# Mutating a nanobody against a CopG family transcriptional regulator

The target was a bacterial CopG family transcriptional regulator: MGERKFKQSDYMSLQLMEIESFRMALSHQSEENVSFQDAVVLWIAQGYADEFRTQYMKNKGEAEPATA

The starting nanobody, numbered sequentially along its chain, was: QVQLQESGGGLVQAGGSLRLSCAASGRTFSIDIMGWYRQAPGKERELVATILKRDYTIYADSVRGRFTIARDNAKNTVYLQMNSLNPEDTAVYYCNAVILLRLLGGSEDYWGQGTQVTVSS

The predicted pose of the binder on its target:
Amino acid sequence: MGERKFKQSDYMSLQLMEIESFRMALSHQSEENVSFQDAVVLWIAQGYADEFRTQYMKNKGEAEPATA
Amino acid sequence: QVQLQESGGGLVQAGGSLRLSCAASGRTFSIDIMGWYRQAPGKERELVATILKRDYTIYADSVRGRFTIARDNAKNTVYLQMNSLNPEDTAVYYCNAVILLRLLGGSEDYWGQGTQVTVSS
Repeated sequence: MGERKFKQSDYMSLQLMEIESFRMALSHQSEENVSFQDAVVLWIAQGYADEFRTQYMKNKGEAEPATA
Repeated sequence: QVQLQESGGGLVQAGGSLRLSCAASGRTFSIDIMGWYRQAPGKERELVATILKRDYTIYADSVRGRFTIARDNAKNTVYLQMNSLNPEDTAVYYCNAVILLRLLGGSEDYWGQGTQVTVSS
């Protein structure tokens, strides 16, 4: 197997981290805690899932391979 | 960095209206959340209204139906239309902007200096 291509687990864990950051920011803006499920719905509705994919692929294409 | 400048505050009689504006400048390409908070003397700062990029809004119960938040993404400006004002709306109103840190996680918050709104009976 050559160089490791995009891995689903890295993509998912980085996006989940960004969604949690969004959830925390929303919770600071509202009078009640925003659930993670509600944050995911808004994340998609705001177009952030598409933005994340674009930014992730750009960074991956620019990053130096980490395989030894 | 982001700089926020509020305007439109002042003195108004009960039942009146004001429109607040907050213009963002500097590194504004990706302001994710904008909103208005207020703080009356002796009280904690409280949410008034919040707006996301694609017109999702959150209002405090005390202002719902009377206040309207709107956003002009091209101008990086948020507005608060305040109608049917009463003396309990008297406060310093603060503009807030939140930027989500892409691929790093976390967020950065920016605050304006505030604008006074005084509602006389």

All structures and outcomes here were predicted by computer, and none was confirmed by experiment.

## Round 1: K53R and S107F

In the binder's CDR2, Lys53 made a backbone hydrogen bond to target Gln46 and a salt bridge with Glu51, while Ser107 in CDR3 had no steady partner. The pair was predicted to make a tighter binder and became the current lead.

Arg53 kept those interactions, lay against target Tyr48 and bonded to the Gln46 backbone. Phe107 settled on target Met24 and Ala25, though binder Thr50 and Ile58 lost their contacts. Covering nonpolar helix surface plausibly helped, but either mutation could have driven the gain.

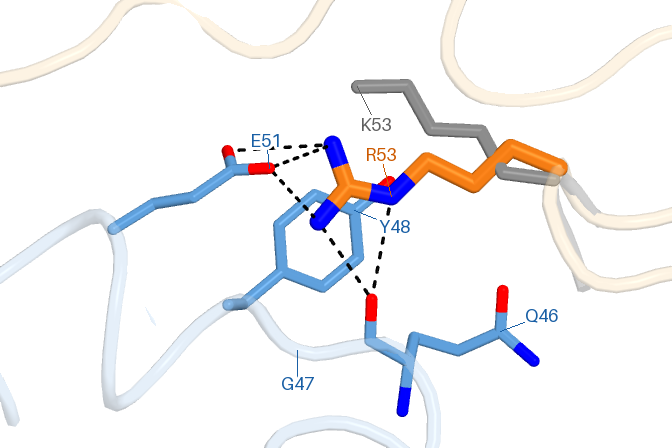
K53R with target Gln46, Tyr48 and Glu51, showing the old side chain in gray, the new in orange and target residues in blue. Throughout, dashed lines are the polar contacts of just the one model drawn; the text follows the consensus of the predictions, so the two can differ.

## Round 2: L100W, R102W and L104W

In CDR3, Leu100 rested on target Phe22 and Tyr48, Arg102 met Tyr48 and Gln55 and paired with Glu51, and Leu104 grazed Met17 and Glu18. The variant looked like a far worse binder than the current lead in the prediction.

No reliable complex emerged. So many tryptophans may have overcrowded the loop, and arginine's charge was gone too.

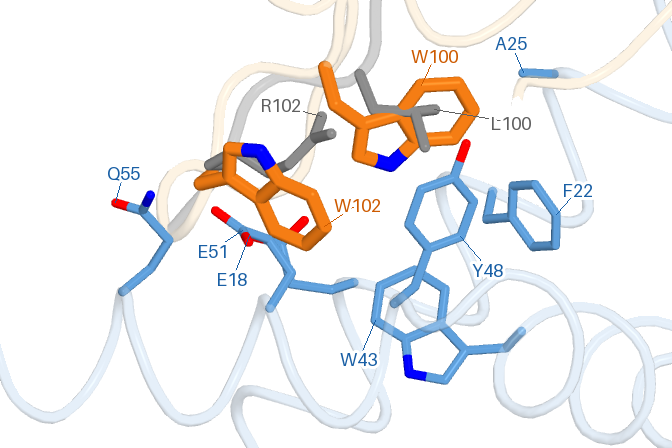
R102W and L100W near target Glu18, Phe22, Trp43, Tyr48 and Glu51.

## Round 3: R53N

Binder Arg53 engaged target Gln46, Tyr48 and Glu51. With asparagine there, predicted affinity stayed about where it was, and the lead was kept.

Asn53 still lay against Tyr48, made a backbone hydrogen bond to it, and replaced the Glu51 salt bridge with a hydrogen bond. A neutral polar group apparently sufficed.

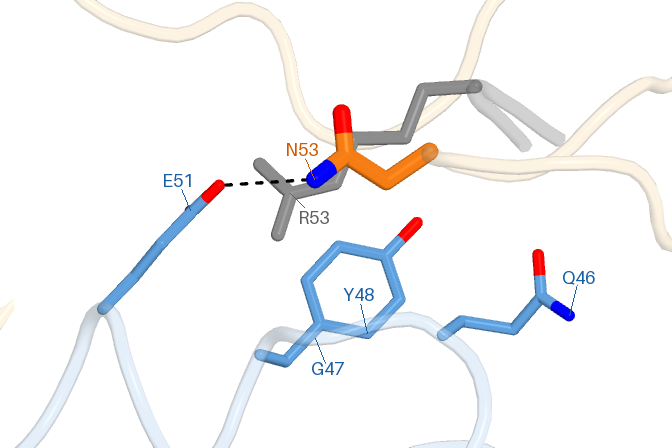
R53N beside target Gln46, Tyr48 and Glu51.

## Round 4: G106Q

Binder Gly106 hydrogen-bonded through its backbone to target Ser21. The computed strength of binding persisted with glutamine, and the lead did not change.

Gln106 kept that bond, which needs no particular side chain. A new backbone bond from binder Leu104 to target Glu18 brought no evident benefit.

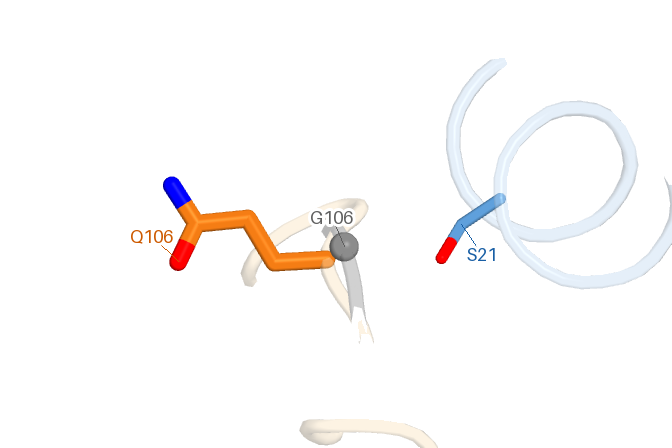
G106Q next to target Ser21.

## Round 5: L104V and G106N

Binder Leu104 only brushed target Met17 and Glu18, and Gly106 held Ser21 by its backbone. The predicted result was parity with the current lead, which stayed in place.

Val104 remained peripheral and Asn106 preserved the bond, suggesting that neither side chain contributed much.

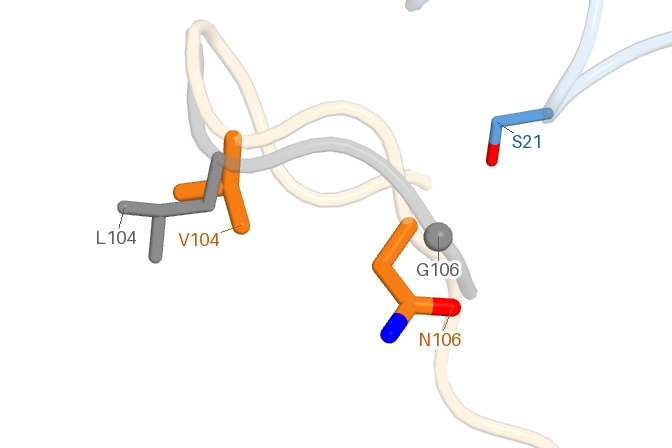
L104V and G106N with target Ser21.

## Round 6: R54A, N96Q and L100W

Binder Arg54 lay against target Gln46 and bonded to the backbones of Ala45 and Gln46. Asn96 hardly reached Gln29, and Leu100 sat on Phe22 and Tyr48. Together the mutations weakened predicted binding and were dropped.

Trp100 spread across target Glu18, Ser21, Phe22, Ala25, Trp43 and Tyr48, and Gln96 bonded to Gln29. However, Ala54 gave up arginine's bonds to the target backbone, and binder Leu103 left target Phe52. Those losses may have outweighed the broader contact, or the tryptophan may have fitted poorly.

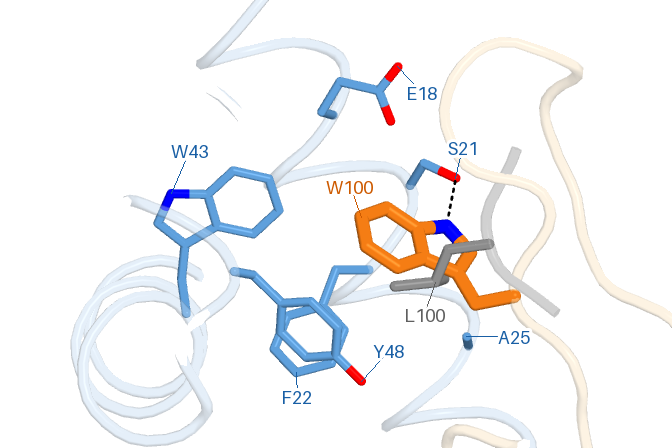
L100W among target Glu18, Ser21, Phe22, Ala25, Trp43 and Tyr48.

## Round 7: L52W and R102N

Binder Leu52 nestled against target Leu26, Leu42 and Gln46, while Arg102 touched Tyr48 and Gln55 and paired with Glu51. The mutations likely made a much looser binder, according to the model, and were discarded.

The variant could not be placed with confidence. Tryptophan may have been too large for the leucine's site, with the lost charge at 102 a possible added cost.

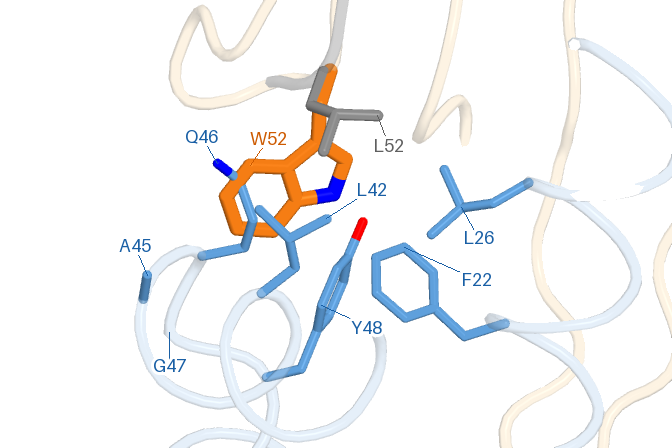
L52W laid onto the earlier design's pose, near target Phe22, Leu26, Leu42 and Gln46.

## Round 8: L103V

Binder Leu103 made a backbone hydrogen bond to target Glu18 and leaned on the target's Phe52, Gln55, Tyr56 and Asn59. The modelled variant looked neither better nor worse than the current lead, which was retained.

Val103 gave up all of this and merely skimmed Glu18. The leucine's extensive contacts therefore seemed to be worth little.

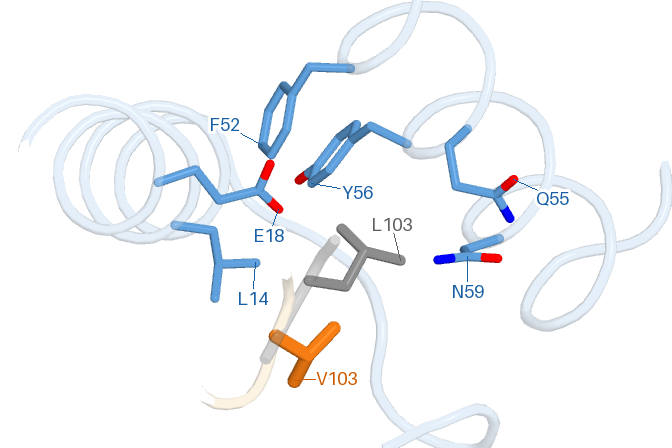
L103V with target Glu18, Phe52, Gln55, Tyr56 and Asn59.

## Round 9: Y56L, L100K and L101Y

The binder's Tyr56 lay on target Leu42, Leu100 on Phe22 and Tyr48, and Leu101 just reached Glu18. With these mutations, predicted affinity fell steeply, so none was kept.

There was no trustworthy structure to inspect. Lysine is a natural suspect, since burying its charge in an aromatic patch would be costly, but it was not tested alone.

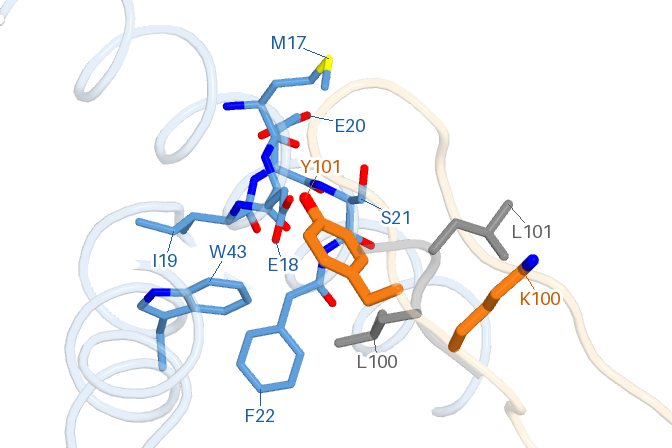
L100K and L101Y laid onto the earlier design's pose, near target Glu18, Ser21, Phe22 and Trp43.

## Round 10: L52R, L104G and G106K

Binder Leu52 contacted target Leu26, Leu42 and Gln46, Leu104 skirted Met17 and Glu18, and Gly106 bonded to Ser21. The expected strength of binding shrank drastically, and the lead stood.

The binding mode was left uncertain. Because 104 and 106 had tolerated other substitutions, a charged arginine among the target's leucines seemed the likeliest cause.

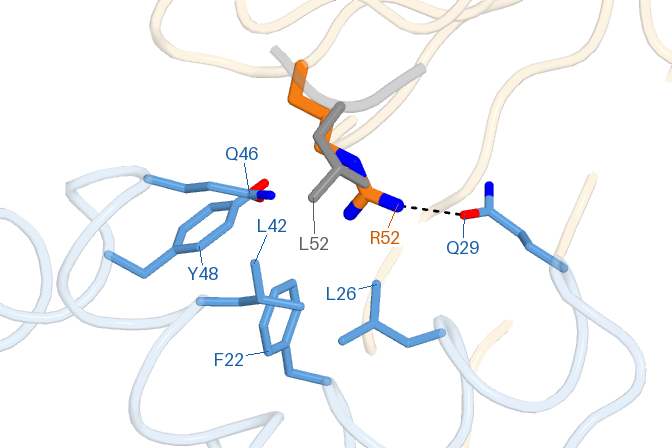
L52R near target Phe22, Leu26, Leu42 and Gln46.

## Round 11: I33Y and G106R

Ile33 in the binder's CDR1 touched target Leu26, and Gly106 made its backbone bond to Ser21. The computed result was a large loss relative to the current lead, and both were set aside.

No dependable pose was found. Tyrosine may have crowded the target helix, although arginine at 106 could also have been responsible.

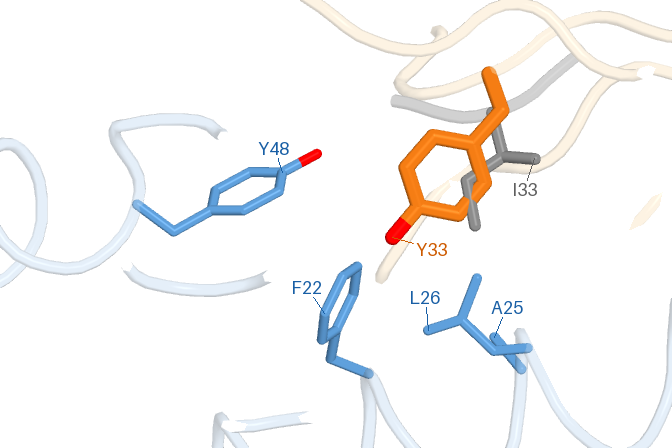
I33Y near target Phe22, Ala25, Leu26 and Tyr48.

## Round 12: R102L, L103A and D109K

Binder Arg102 met target Tyr48, Gln55 and Glu51, Leu103 bonded to Glu18 and leaned on the surface around Phe52, and Asp109 barely reached His28 and Gln29. The mutations strengthened predicted binding, and this variant became the current lead.

Leu102 rested against target Glu18, Ala103 kept only the backbone bond, and Lys109 stayed marginal. Binder Ile33 and Thr50 came up against target Gln29. These contacts did not clearly explain the gain, though a trimmed loop may have seated better, and lysine may have suited this acidic target more than aspartate.

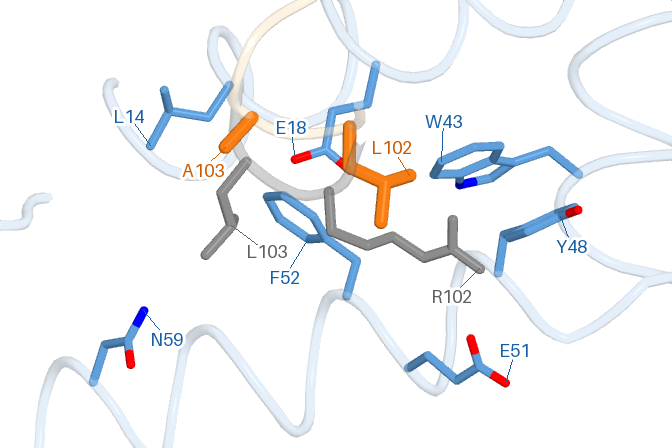
L103A and R102L with target Glu18, Tyr48, Glu51 and Phe52.

## Round 13: L100M

Binder Leu100 spanned target Phe22 and Tyr48. Methionine was predicted to make a looser binder and was not adopted.

Met100 held Phe22 but lost Tyr48. Both side chains are hydrophobic, so leucine's compact, branched shape probably fitted these rings better.

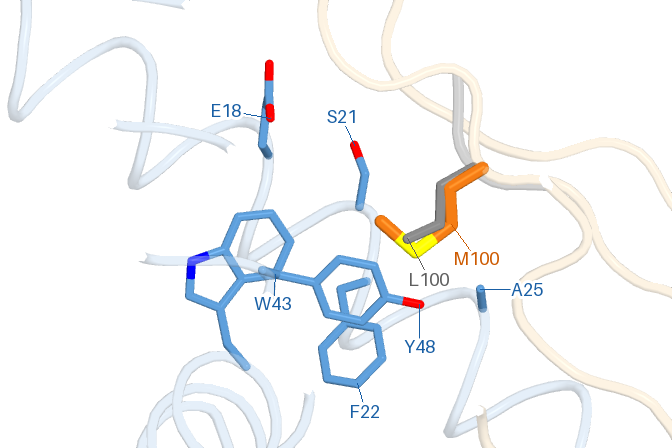
L100M beside target Phe22, Trp43 and Tyr48.

## Round 14: D32P

Asp32 in the binder's CDR1 lay against target Tyr48 and hydrogen-bonded to it. In the model, the variant looked about as good as the current lead and did not replace it.

Pro32 stayed on Tyr48, now bonding through its backbone. Binder Ser30 gained a bond to target Glu51, while binder Arg53 and Arg54 lost bonds to Gln46. The changes apparently cancelled.

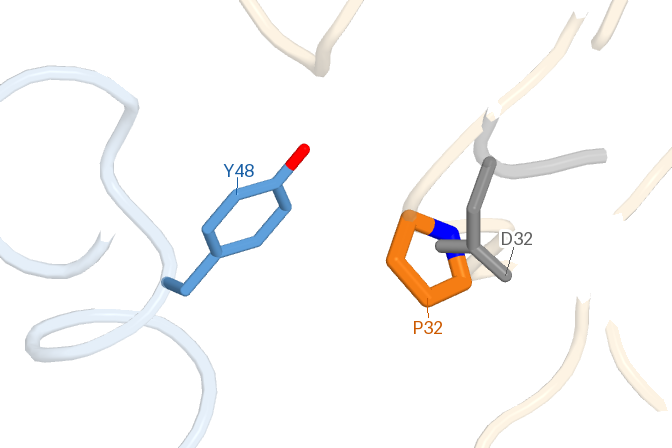
D32P against target Tyr48.

## Round 15: L102R

Binder Leu102 rested against target Glu18. With arginine restored, predicted affinity rose, and the variant became the current lead.

Arg102 now formed salt bridges with target Glu18 and Glu51, so a positive charge appeared to suit this acidic spot. The reversal also implied that round 12 had gained through L103A, D109K or both, despite losing the arginine.

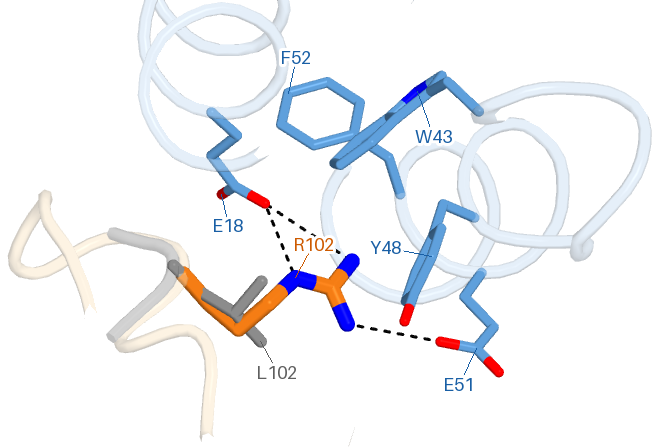
L102R with target Glu18, Tyr48 and Glu51.

## Round 16: L52V, V98Y and G106I

Binder Leu52 sat against target Leu26, Leu42 and Gln46, Val98 grazed Ala25 and Gln29, and Gly106 bonded to Ser21. The modelled strength of binding shrank sharply, and the mutations were rejected.

Val52 contacted only target Phe22, and Ile106 lost the Ser21 bond. Tyr98 reached Ala25, His28 and Gln29, but binder Thr50 lost its bond to Gln29 and Arg53 its backbone bond to Gln46. The binder seemed to have shifted, perhaps pushed by the tyrosine or loosened by the shorter valine.

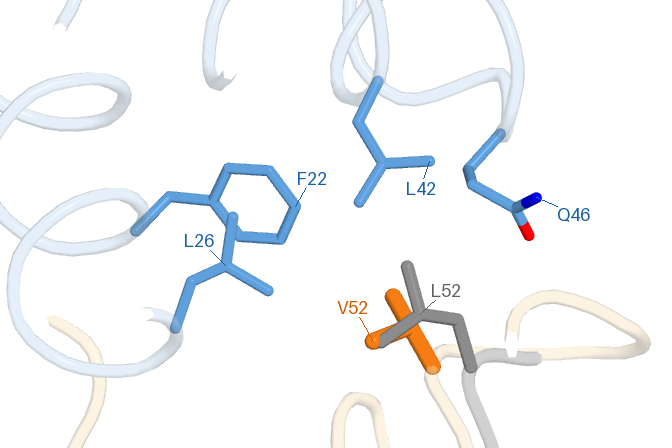
L52V with target Phe22, Leu26, Leu42 and Gln46.

## Round 17: Y56F and R102S

The binder's Tyr56 covered target Leu42, and Arg102 bridged Glu18 and Glu51. The predicted result was a loss relative to the current lead, which was kept.

Phe56 still covered Leu42, whereas Ser102 scarcely reached Glu18 and binder Ala103 lost its bond there. The missing salt bridges were the more probable cause, consistent with round 15.

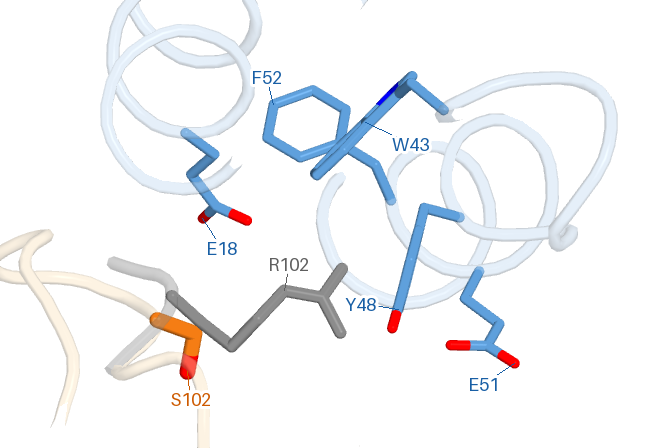
R102S near target Glu18, Tyr48 and Glu51.

## Round 18: G35P, Y56F and F107R

Binder Gly35 lay just within reach of target Gln29, Tyr56 touched Leu42, and Phe107 covered Met24, Ala25 and His28. The mutations greatly weakened predicted binding and were not carried forward.

No convincing complex formed in the model. Proline may have distorted a strand of the nanobody, and arginine would be a poor match for the largely nonpolar patch under 107.

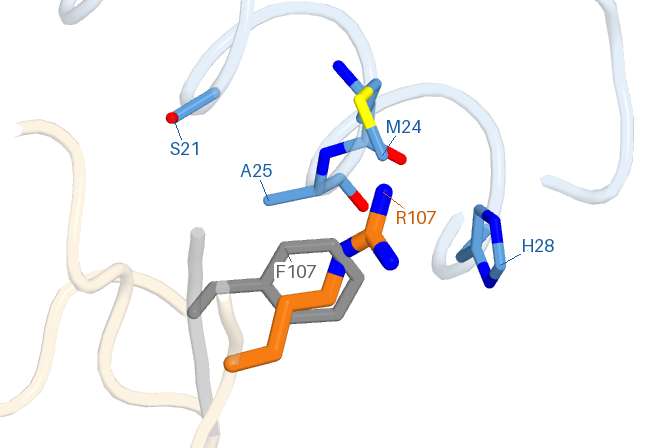
F107R laid onto the earlier design's pose, near target Met24, Ala25 and His28.

## What this target wants from a binder

The best design came from round 15 and carried K53R, L103A, S107F and D109K. It had a confidently modelled interface and was predicted to bind far better than the starting nanobody.

Its sequence was: QVQLQESGGGLVQAGGSLRLSCAASGRTFSIDIMGWYRQAPGKERELVATILRRDYTIYADSVRGRFTIARDNAKNTVYLQMNSLNPEDTAVYYCNAVILLRALGGFEKYWGQGTQVTVSS

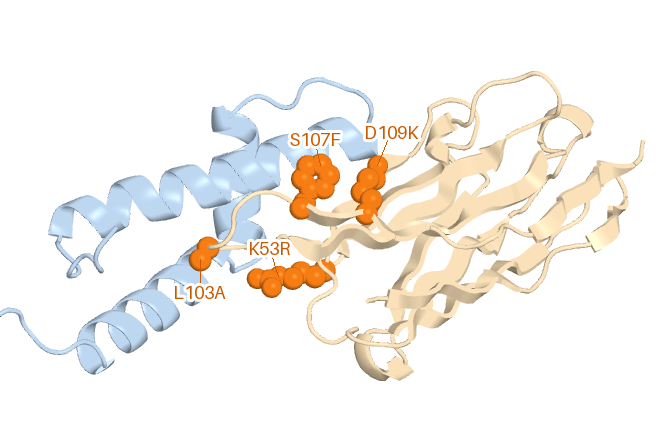
The whole final complex, with the target pale blue, the binder pale orange and side chains that differ from the start as orange spheres.

The predictions favored well-fitted hydrophobic side chains on the target's helices: binder Leu100 on Phe22 and Tyr48, Leu52 on Leu26 and Leu42, and Phe107 on Met24, Ala25 and His28. Only Leu100 was tested by a single mutation, and even methionine fell short there.

Around these, they favored arginine at binder 102, between target Glu18 and Glu51, and a polar residue at 53, where arginine and asparagine did similarly. Binder Arg54 bonded to the target backbone at Ala45 and Gln46, while Tyr37, Thr50, Asn96 and, in the final model, Lys109 hydrogen-bonded to target Gln29. Binder 103 and 106 contributed through their backbones, so small residues sufficed.

The predictions argued against removing the charge at binder 102 or replacing Leu100. Every variant that changed Leu52, or put a charge at 100 or 107, fared much worse, although always alongside other mutations. Extra bulk and more contacts did not reliably improve predicted binding.